Researcher: The target is the dinitrogenase iron-molybdenum cofactor biosynthesis domain-containing protein from Halanaerobium: MKLIIPAVGASNFETEIHENFGRANYFAVINCENNQIKFVNNTAANKSSGAGVGAAQLCADQNADAVAAYHFGPKAYEALKAAGIELLDLKEQKLIKEAFNDYQAGNLTEAEAGPGGHF

The starting antibody Fv, with its heavy (HC) and light (LC) chains each numbered sequentially, is: VH: QVQLVQSGAEVKKPGSSVKVSCKASGGSVDDVYFSWVRQAPGQGLEYLGEVDLDSGKANYNKKFKGRVTITADKSTSTAYMELSSLRSEDTAVYYCARYGDEGSEDGTVLAYWGQGTMVTVSS VL: DVVMTQSPLSLPVTLGQPASISCRSSQSLVRGPSYAYLNWFQQRPGQSPRRLIYKMSNRDSGVPDRFSGSGSGTDFTLKISRVEAEDVGVYYCMQALKLPLTFGQGTKLEIK

The predicted pose of the binder on its target:
């Protein structure tokens, strides 16, 4: 089981969750079987358009089983769903560790598509 | 600066259909959504749905499922909203509004609005 | 759907006095430390809606600084520090977190 969370940096489980899925600087890729974390650069973040679809493709390339974020735009939502990836809603969590702990505890709910656009 | 210009007012009979157009000038044509919002006389704002200009894929408010069709033509930067089986309760001003995808700086939700198209349904 | 509830629905105000409009959502619009997905719109008589405030507290370009937005969780407020004649119209809050987009009922601001 691999969980992906958009991240502002590439340090460790104490790294902050990025506000924007498609424009996140990094993705935290967590192996839930051994609790190991790695970070990948979000090469889609600098695109003038299509960042959400590009980010979804990066998650699929990492063989993600689930992605947890504060918000999914319609394009990212549809791309992740089409790839068979579970989409999970983050609310008050601030750090990757908090999101991961809630995921492990079964405390995250399924995300719904939000409107597109930044903010 | 984005500007949205809508087609002119329409008078329709119950049971017919109406198709309203919304043409954007300025701004990007990539990763853009057009939304439709209506307002009955003296009433509030009601979201109908949206369309992705790139893919042509639409999302609909379930309240209008089966009667509304929202489409887009990327080559002309134009969105369309068609409402079928018109009733007198569908008498309203129909607005288009535009936003981009989550990665666009123009992509703030409903930042740009058209002038509105009055649709009157009367026998 | 996220239900948005405004109060008051009618707001008569004396010119130069402050005005305050409340908006409540059926679920939290706040994500992470401070991201709030709540917008405010103004509709002057006979005009299209105009966005005033996005992400709870950010004024759009050209919006006077007498307009401000605040809130947290499910409770949000639009304030006008000193009402001017041009402020007459209907004000709507809207949640921008989930589809379908949903609006409050509107607050009609009038000069008394």

Modeller: All structures and binding outcomes here are computed predictions, and none comes from an assay.

Researcher: The first step is LC Y37F, in CDR-L1, where the tyrosine rests against target H71. What happens?

Modeller: It ranks level with the start, which remains the parent, the design the next swap builds on. Phenylalanine keeps target H71 and adds F119, so the ring seems sufficient without its hydroxyl.

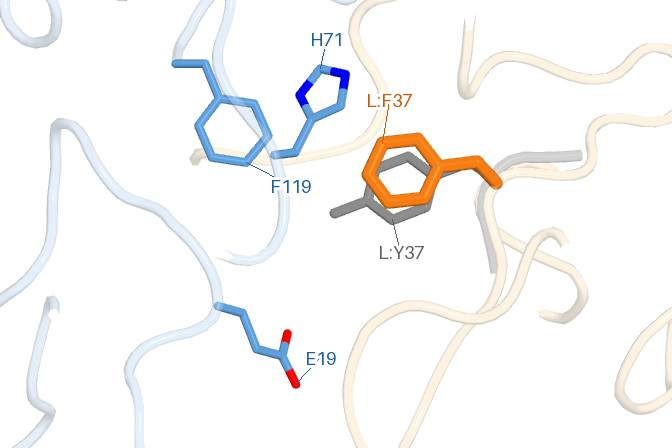
LC Y37F beside target E19, H71 and F119, with the old side chain gray, the new one orange and target residues blue. Throughout, dashed lines are the polar contacts of just the one model drawn; some don't hold up in repeat predictions, and the text doesn't count them.

Researcher: HC G103, in CDR-H3, only grazes target R23. What about HC G103V?

Modeller: The ranking hardly moves, and glycine stays. Valine finds no lasting partner on the target, so its extra bulk probably goes unused.

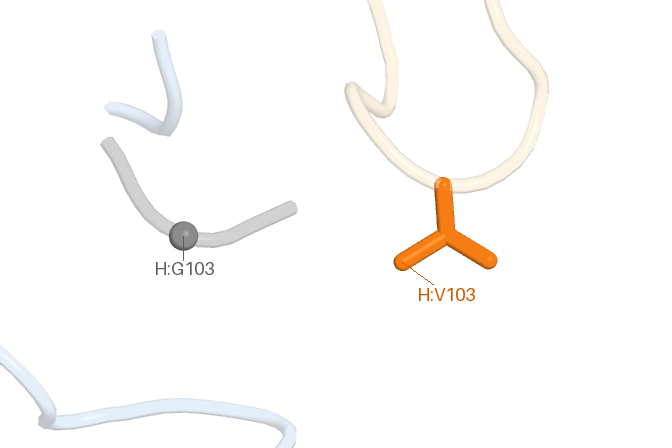
HC G103V, with the old binder laid onto the new pose.

Researcher: HC Y99N replaces a CDR-H3 tyrosine lying against target P115 and G116. How does it fare?

Modeller: It ranks higher and becomes the parent. Asparagine sits against target G117. Elsewhere, HC D30 now meets target S48 and S49, and HC E102 forms a salt bridge with target R23. A smaller side chain may let the target's glycine-rich tail settle more comfortably against the antibody.

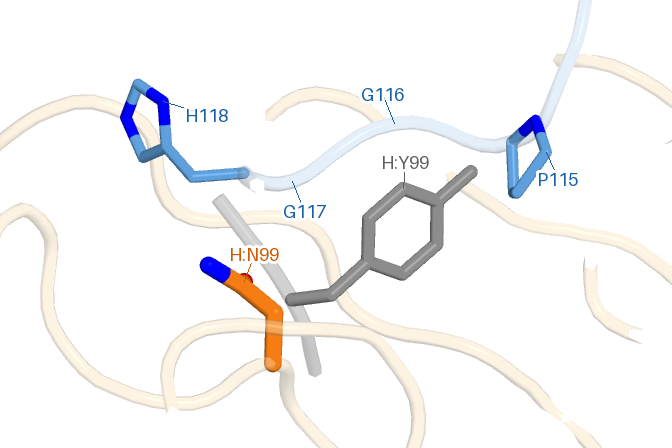
HC Y99N with target P115, G116, G117 and H118.

Researcher: And LC L101V, shortening a CDR-L3 leucine that touches target P115?

Modeller: There is no real change, so leucine is retained. Valine still reaches the proline, although LC Y35 loses target Y70. Either aliphatic side chain appears able to cover the proline ring.

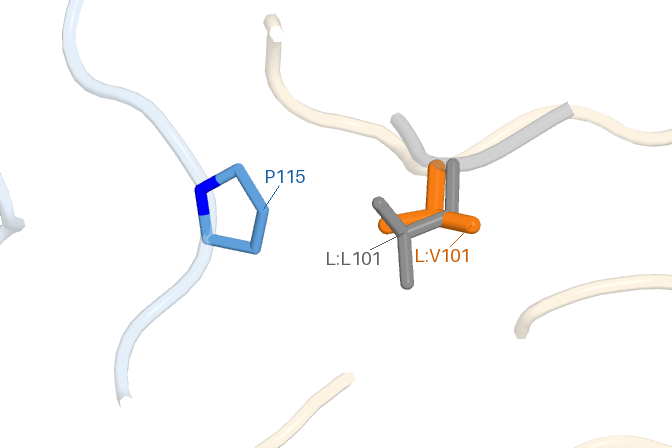
LC L101V next to target P115.

Researcher: Next comes HC Y33V/LC Y37P. In this parent, HC Y33 in CDR-H1 contacts target G116, while LC Y37 hydrogen-bonds to target E19 and lies against H71 and F119.

Modeller: The pair ranks lower and is dropped. Valine keeps target G116, but proline holds only F119. The salt bridges from HC D31 and HC E102 to target R23 disappear, as does the contact of LC Y35 with target Y70. Losing aromatic surface or constraining CDR-L1 with proline could be responsible, but the two swaps cannot be separated.

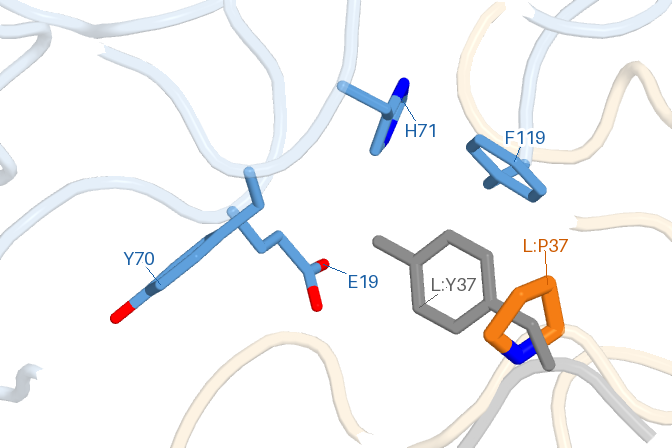
LC Y37P among target E19, Y70, H71 and F119.

Researcher: What of HC Y33Q/LC G32E? The tyrosine touches target G116, and the CDR-L1 glycine shares a backbone hydrogen bond with target K91.

Modeller: This ranks far lower, and the parent stands. The complex cannot be placed reliably, so there are no new contacts to interpret. Glutamate might disturb a backbone shape that needs glycine, or the missing ring might matter, but neither swap can be blamed alone.

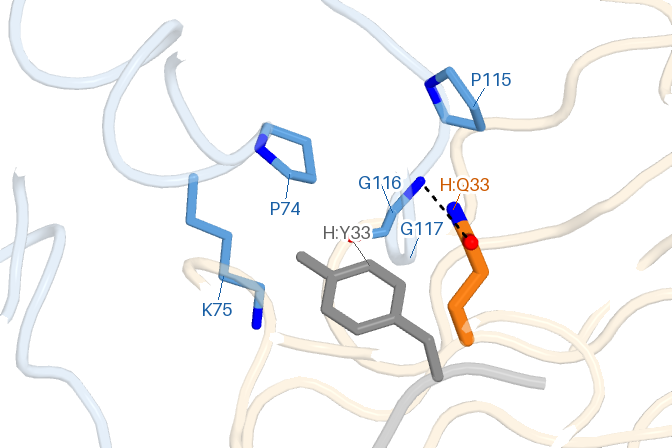
HC Y33Q with target P74, K75, P115, G116 and G117.

Researcher: Now LC Y37F/LC A96D. The tyrosine contacts target E19, H71 and F119, and the CDR-L3 alanine just brushes target P115 and F119.

Modeller: Together they rank higher, and both are carried forward. Phenylalanine lies against target H71 and H118, and aspartate hydrogen-bonds to H118. HC D106 gains a salt bridge to target R23 as HC D31 loses its own, while HC D30 loses target S48 and HC V109 slips off target P115. Since LC Y37F alone is neutral, the aspartate's bond to histidine is the likelier cause, though that comparison involves an earlier parent.

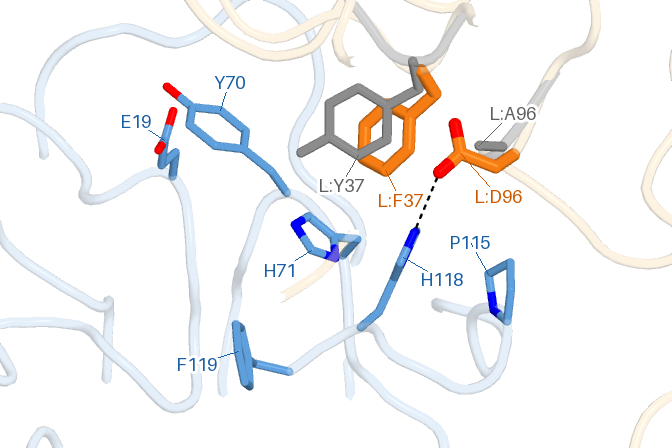
LC Y37F/LC A96D with target E19, Y70, H71, P115, H118 and F119.

Researcher: HC D30, in CDR-H1, leans on target S49. What does HC D30T do?

Modeller: It ranks about the same and is not kept. Threonine scarcely reaches the serine. LC S34 gains a hydrogen bond to target E19 and LC D96 fits against target H118, but LC R31 loses its bond to the target L90 backbone. These shifts may offset one another.

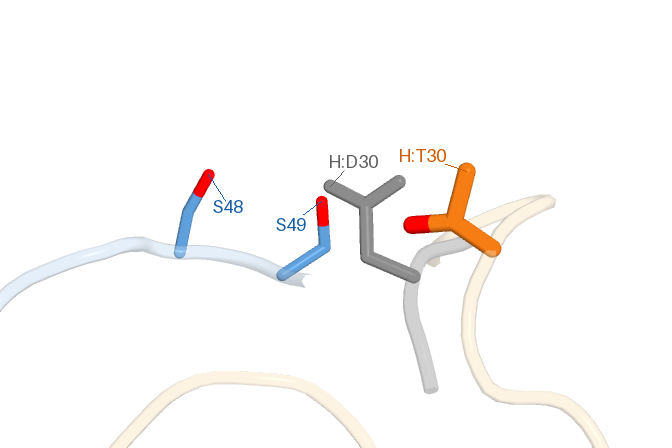
HC D30T near target S48 and S49.

Researcher: And HC G107A, at a CDR-H3 glycine that skims target G117, H118 and F119?

Modeller: The result is a tie, leaving the parent in place. The new methyl meets target F119, HC E102 engages target S49 and the G50 backbone, and LC P33 touches target Y70. Possibly cancelling those gains, HC D106 loses its bridge to target R23 and LC R31 its bond to target L90.

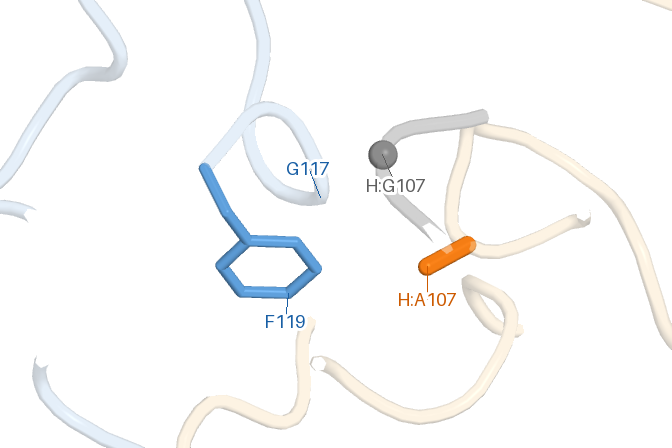
HC G107A beside target G117 and F119.

Researcher: HC D31, in CDR-H1, touches target S49 and forms a salt bridge with K75 on a target helix. How does HC D31E compare?

Modeller: It holds level, so aspartate stays. Glutamate preserves both contacts and adds a hydrogen bond to the target G50 backbone. The site seems to accept either length of acid.

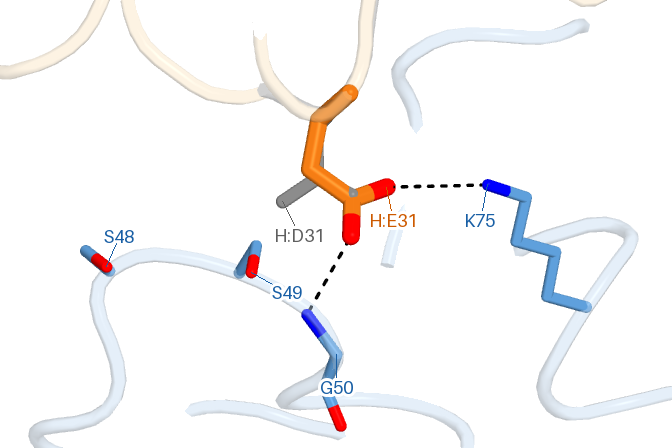
HC D31E with target S48, S49, G50 and K75.

Researcher: HC V109L enlarges a CDR-H3 valine that now has only glancing contact with target P115, G116 and H118. What follows?

Modeller: The design ranks lower, and the swap is discarded. Yet leucine contacts target P115, G117 and H118, while LC D96 now presses against target H118 and LC L99 against target G114. The contacts do not explain the drop, although the larger side chain might crowd the loop.

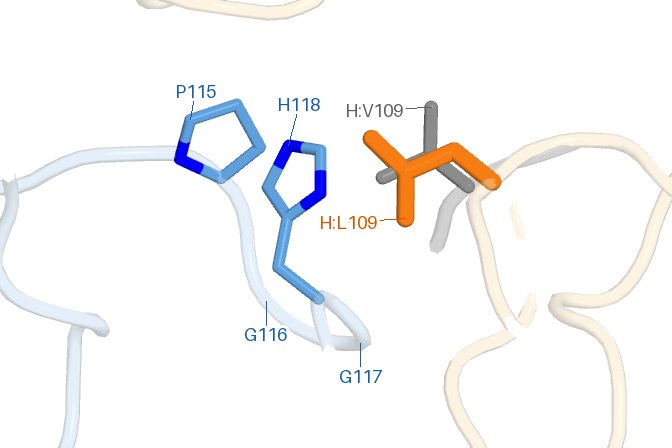
HC V109L alongside target P115, G116, G117 and H118.

Researcher: What about LC V30Q, where the CDR-L1 valine is just within reach of target K91?

Modeller: The rank is essentially unchanged, and so is the parent. Glutamine makes no stable target contact, suggesting a peripheral position. LC S34 bonds to target E19 and LC D96 settles against target H118, while HC D106 loses its bridge to target R23.

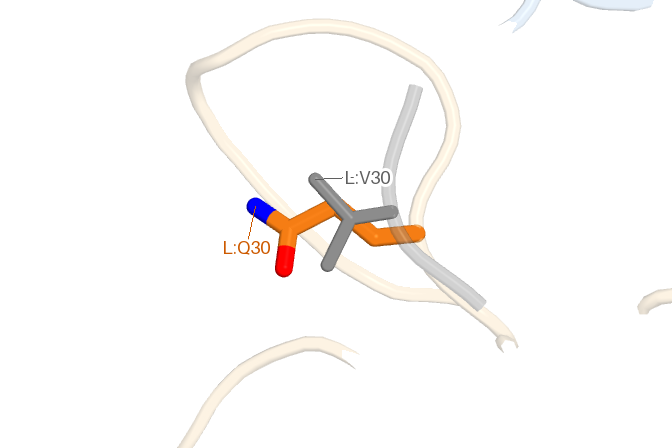
A close-up of LC V30Q, with no target residue near enough to draw.

Researcher: LC Y35, also in CDR-L1, currently rests on target E19. Where does LC Y35L rank?

Modeller: Higher, making it the new parent. Leucine keeps target E19 and reaches Y70, a contact the tyrosine has in the starting design but lacks by this step. Neighbouring LC S34 also hydrogen-bonds to target E19. The more compact hydrophobic side chain probably fits better between these two target loops.

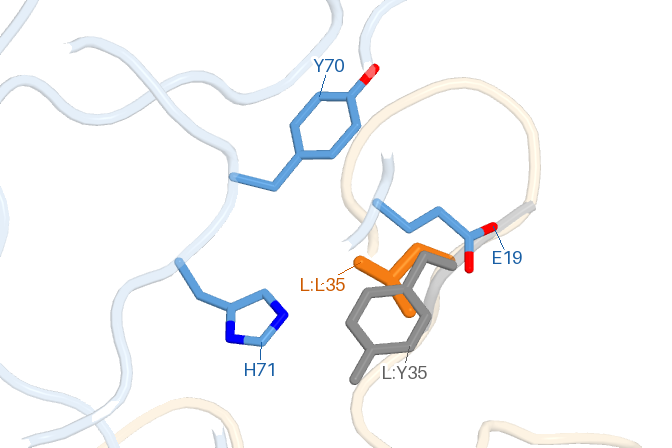
LC Y35L with target E19, Y70 and H71.

Researcher: HC D31 still meets target S49 and pairs with the charge of target K75. What comes of HC D31S?

Modeller: It ranks about even, and the parent keeps its aspartate. Serine only skims target S48, S49, G50 and K75, and HC Y33 loses contact with target G117. With aspartate, glutamate and serine all faring alike, the salt bridge from this position probably contributes little.

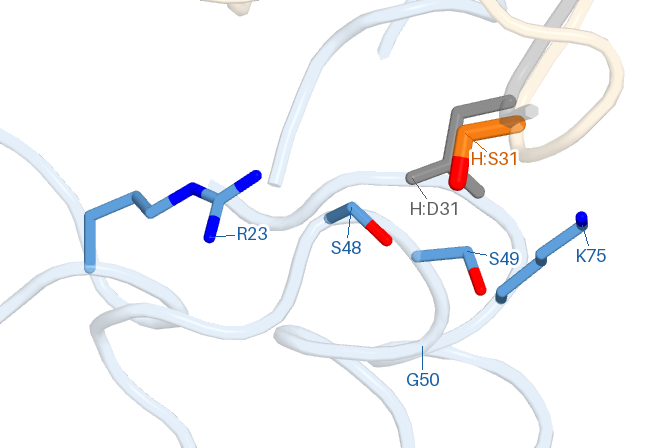
HC D31S with target R23, S48, S49, G50 and K75.

Researcher: In CDR-L1, LC R31 lies against target Y70 and K91, forms a salt bridge with D89 and hydrogen-bonds to the L90 backbone. What is the effect of LC R31V?

Modeller: It ranks far lower, so arginine stays. Valine retains only target Y70, and LC P33 shifts from target K94 to Y70. A short, nonpolar side chain offers neither the charge nor the hydrogen-bond donors of arginine, which likely explains the large fall in predicted binding.

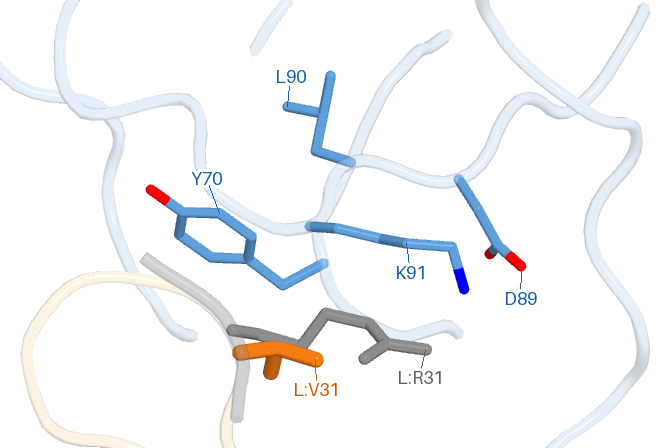
LC R31V among target Y70, D89, L90 and K91.

Researcher: And LC S34N, at the CDR-L1 serine that hydrogen-bonds to target E19?

Modeller: It ranks alongside the parent and is not adopted. Asparagine only brushes target E19, and HC Y33 loses target G117. The serine's hydrogen bond therefore appears dispensable.

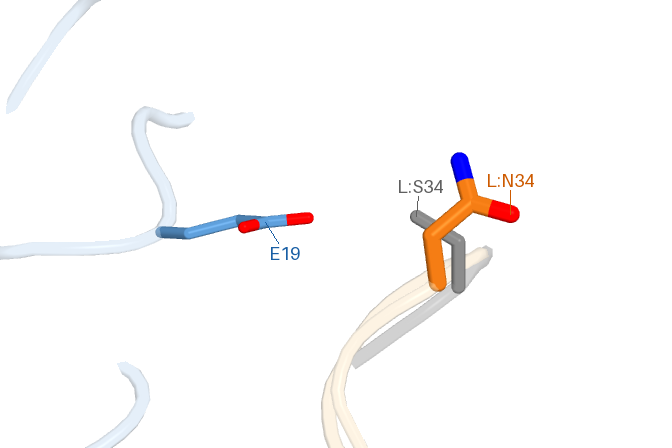
LC S34N next to target E19.

Researcher: Which design ranks highest overall?

Modeller: The one carrying HC Y99N/LC Y35L/LC Y37F/LC A96D. It ranks far higher than the start, and its interface is predicted with confidence. Its sequence is: VH: QVQLVQSGAEVKKPGSSVKVSCKASGGSVDDVYFSWVRQAPGQGLEYLGEVDLDSGKANYNKKFKGRVTITADKSTSTAYMELSSLRSEDTAVYYCARNGDEGSEDGTVLAYWGQGTMVTVSS VL: DVVMTQSPLSLPVTLGQPASISCRSSQSLVRGPSLAFLNWFQQRPGQSPRRLIYKMSNRDSGVPDRFSGSGSGTDFTLKISRVEAEDVGVYYCMQDLKLPLTFGQGTKLEIK

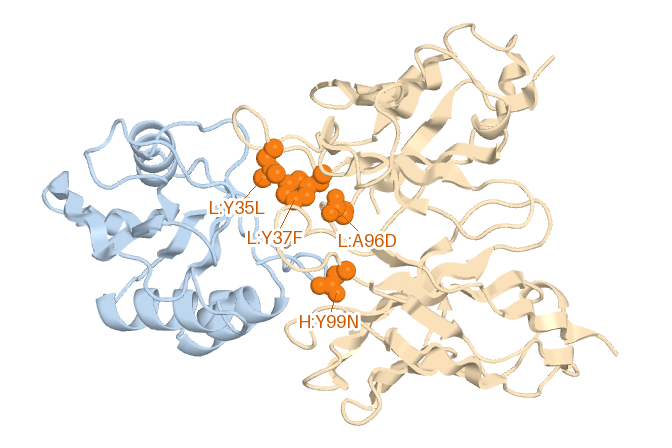
The whole final complex, with the target pale blue, the antibody pale orange and the side chains that differ from the start as orange spheres.

Researcher: What does this target want from a binder?

Modeller: The predictions favor an anchor in CDR-L1, above all arginine at LC 31 reaching target D89 and the L90 backbone. Nearby, they favor leucine at LC 35 against target E19 and Y70, and accept either tyrosine or phenylalanine at LC 37 against target H71. Along the target's tail, from P115 to F119, they lean toward modest side chains: asparagine at HC 99, valine at HC 109 and probably aspartate at LC 96 to bond with target H118. Leucine or valine serves at LC 101. The modelled interface also pairs HC D52, HC K57 and HC D106 with target K75, E78 and R23 respectively, though no swap tests those antibody positions.

The clearest things to avoid are trading LC R31 for a short nonpolar residue and adding bulk at HC 99 or HC 109. Replacing HC Y33 together with LC G32E or LC Y37P is also disfavored, without showing which swap is responsible. HC 30, 31, 103 and 107 and LC 30 and 34 tolerate the swaps tried, with no predicted gain.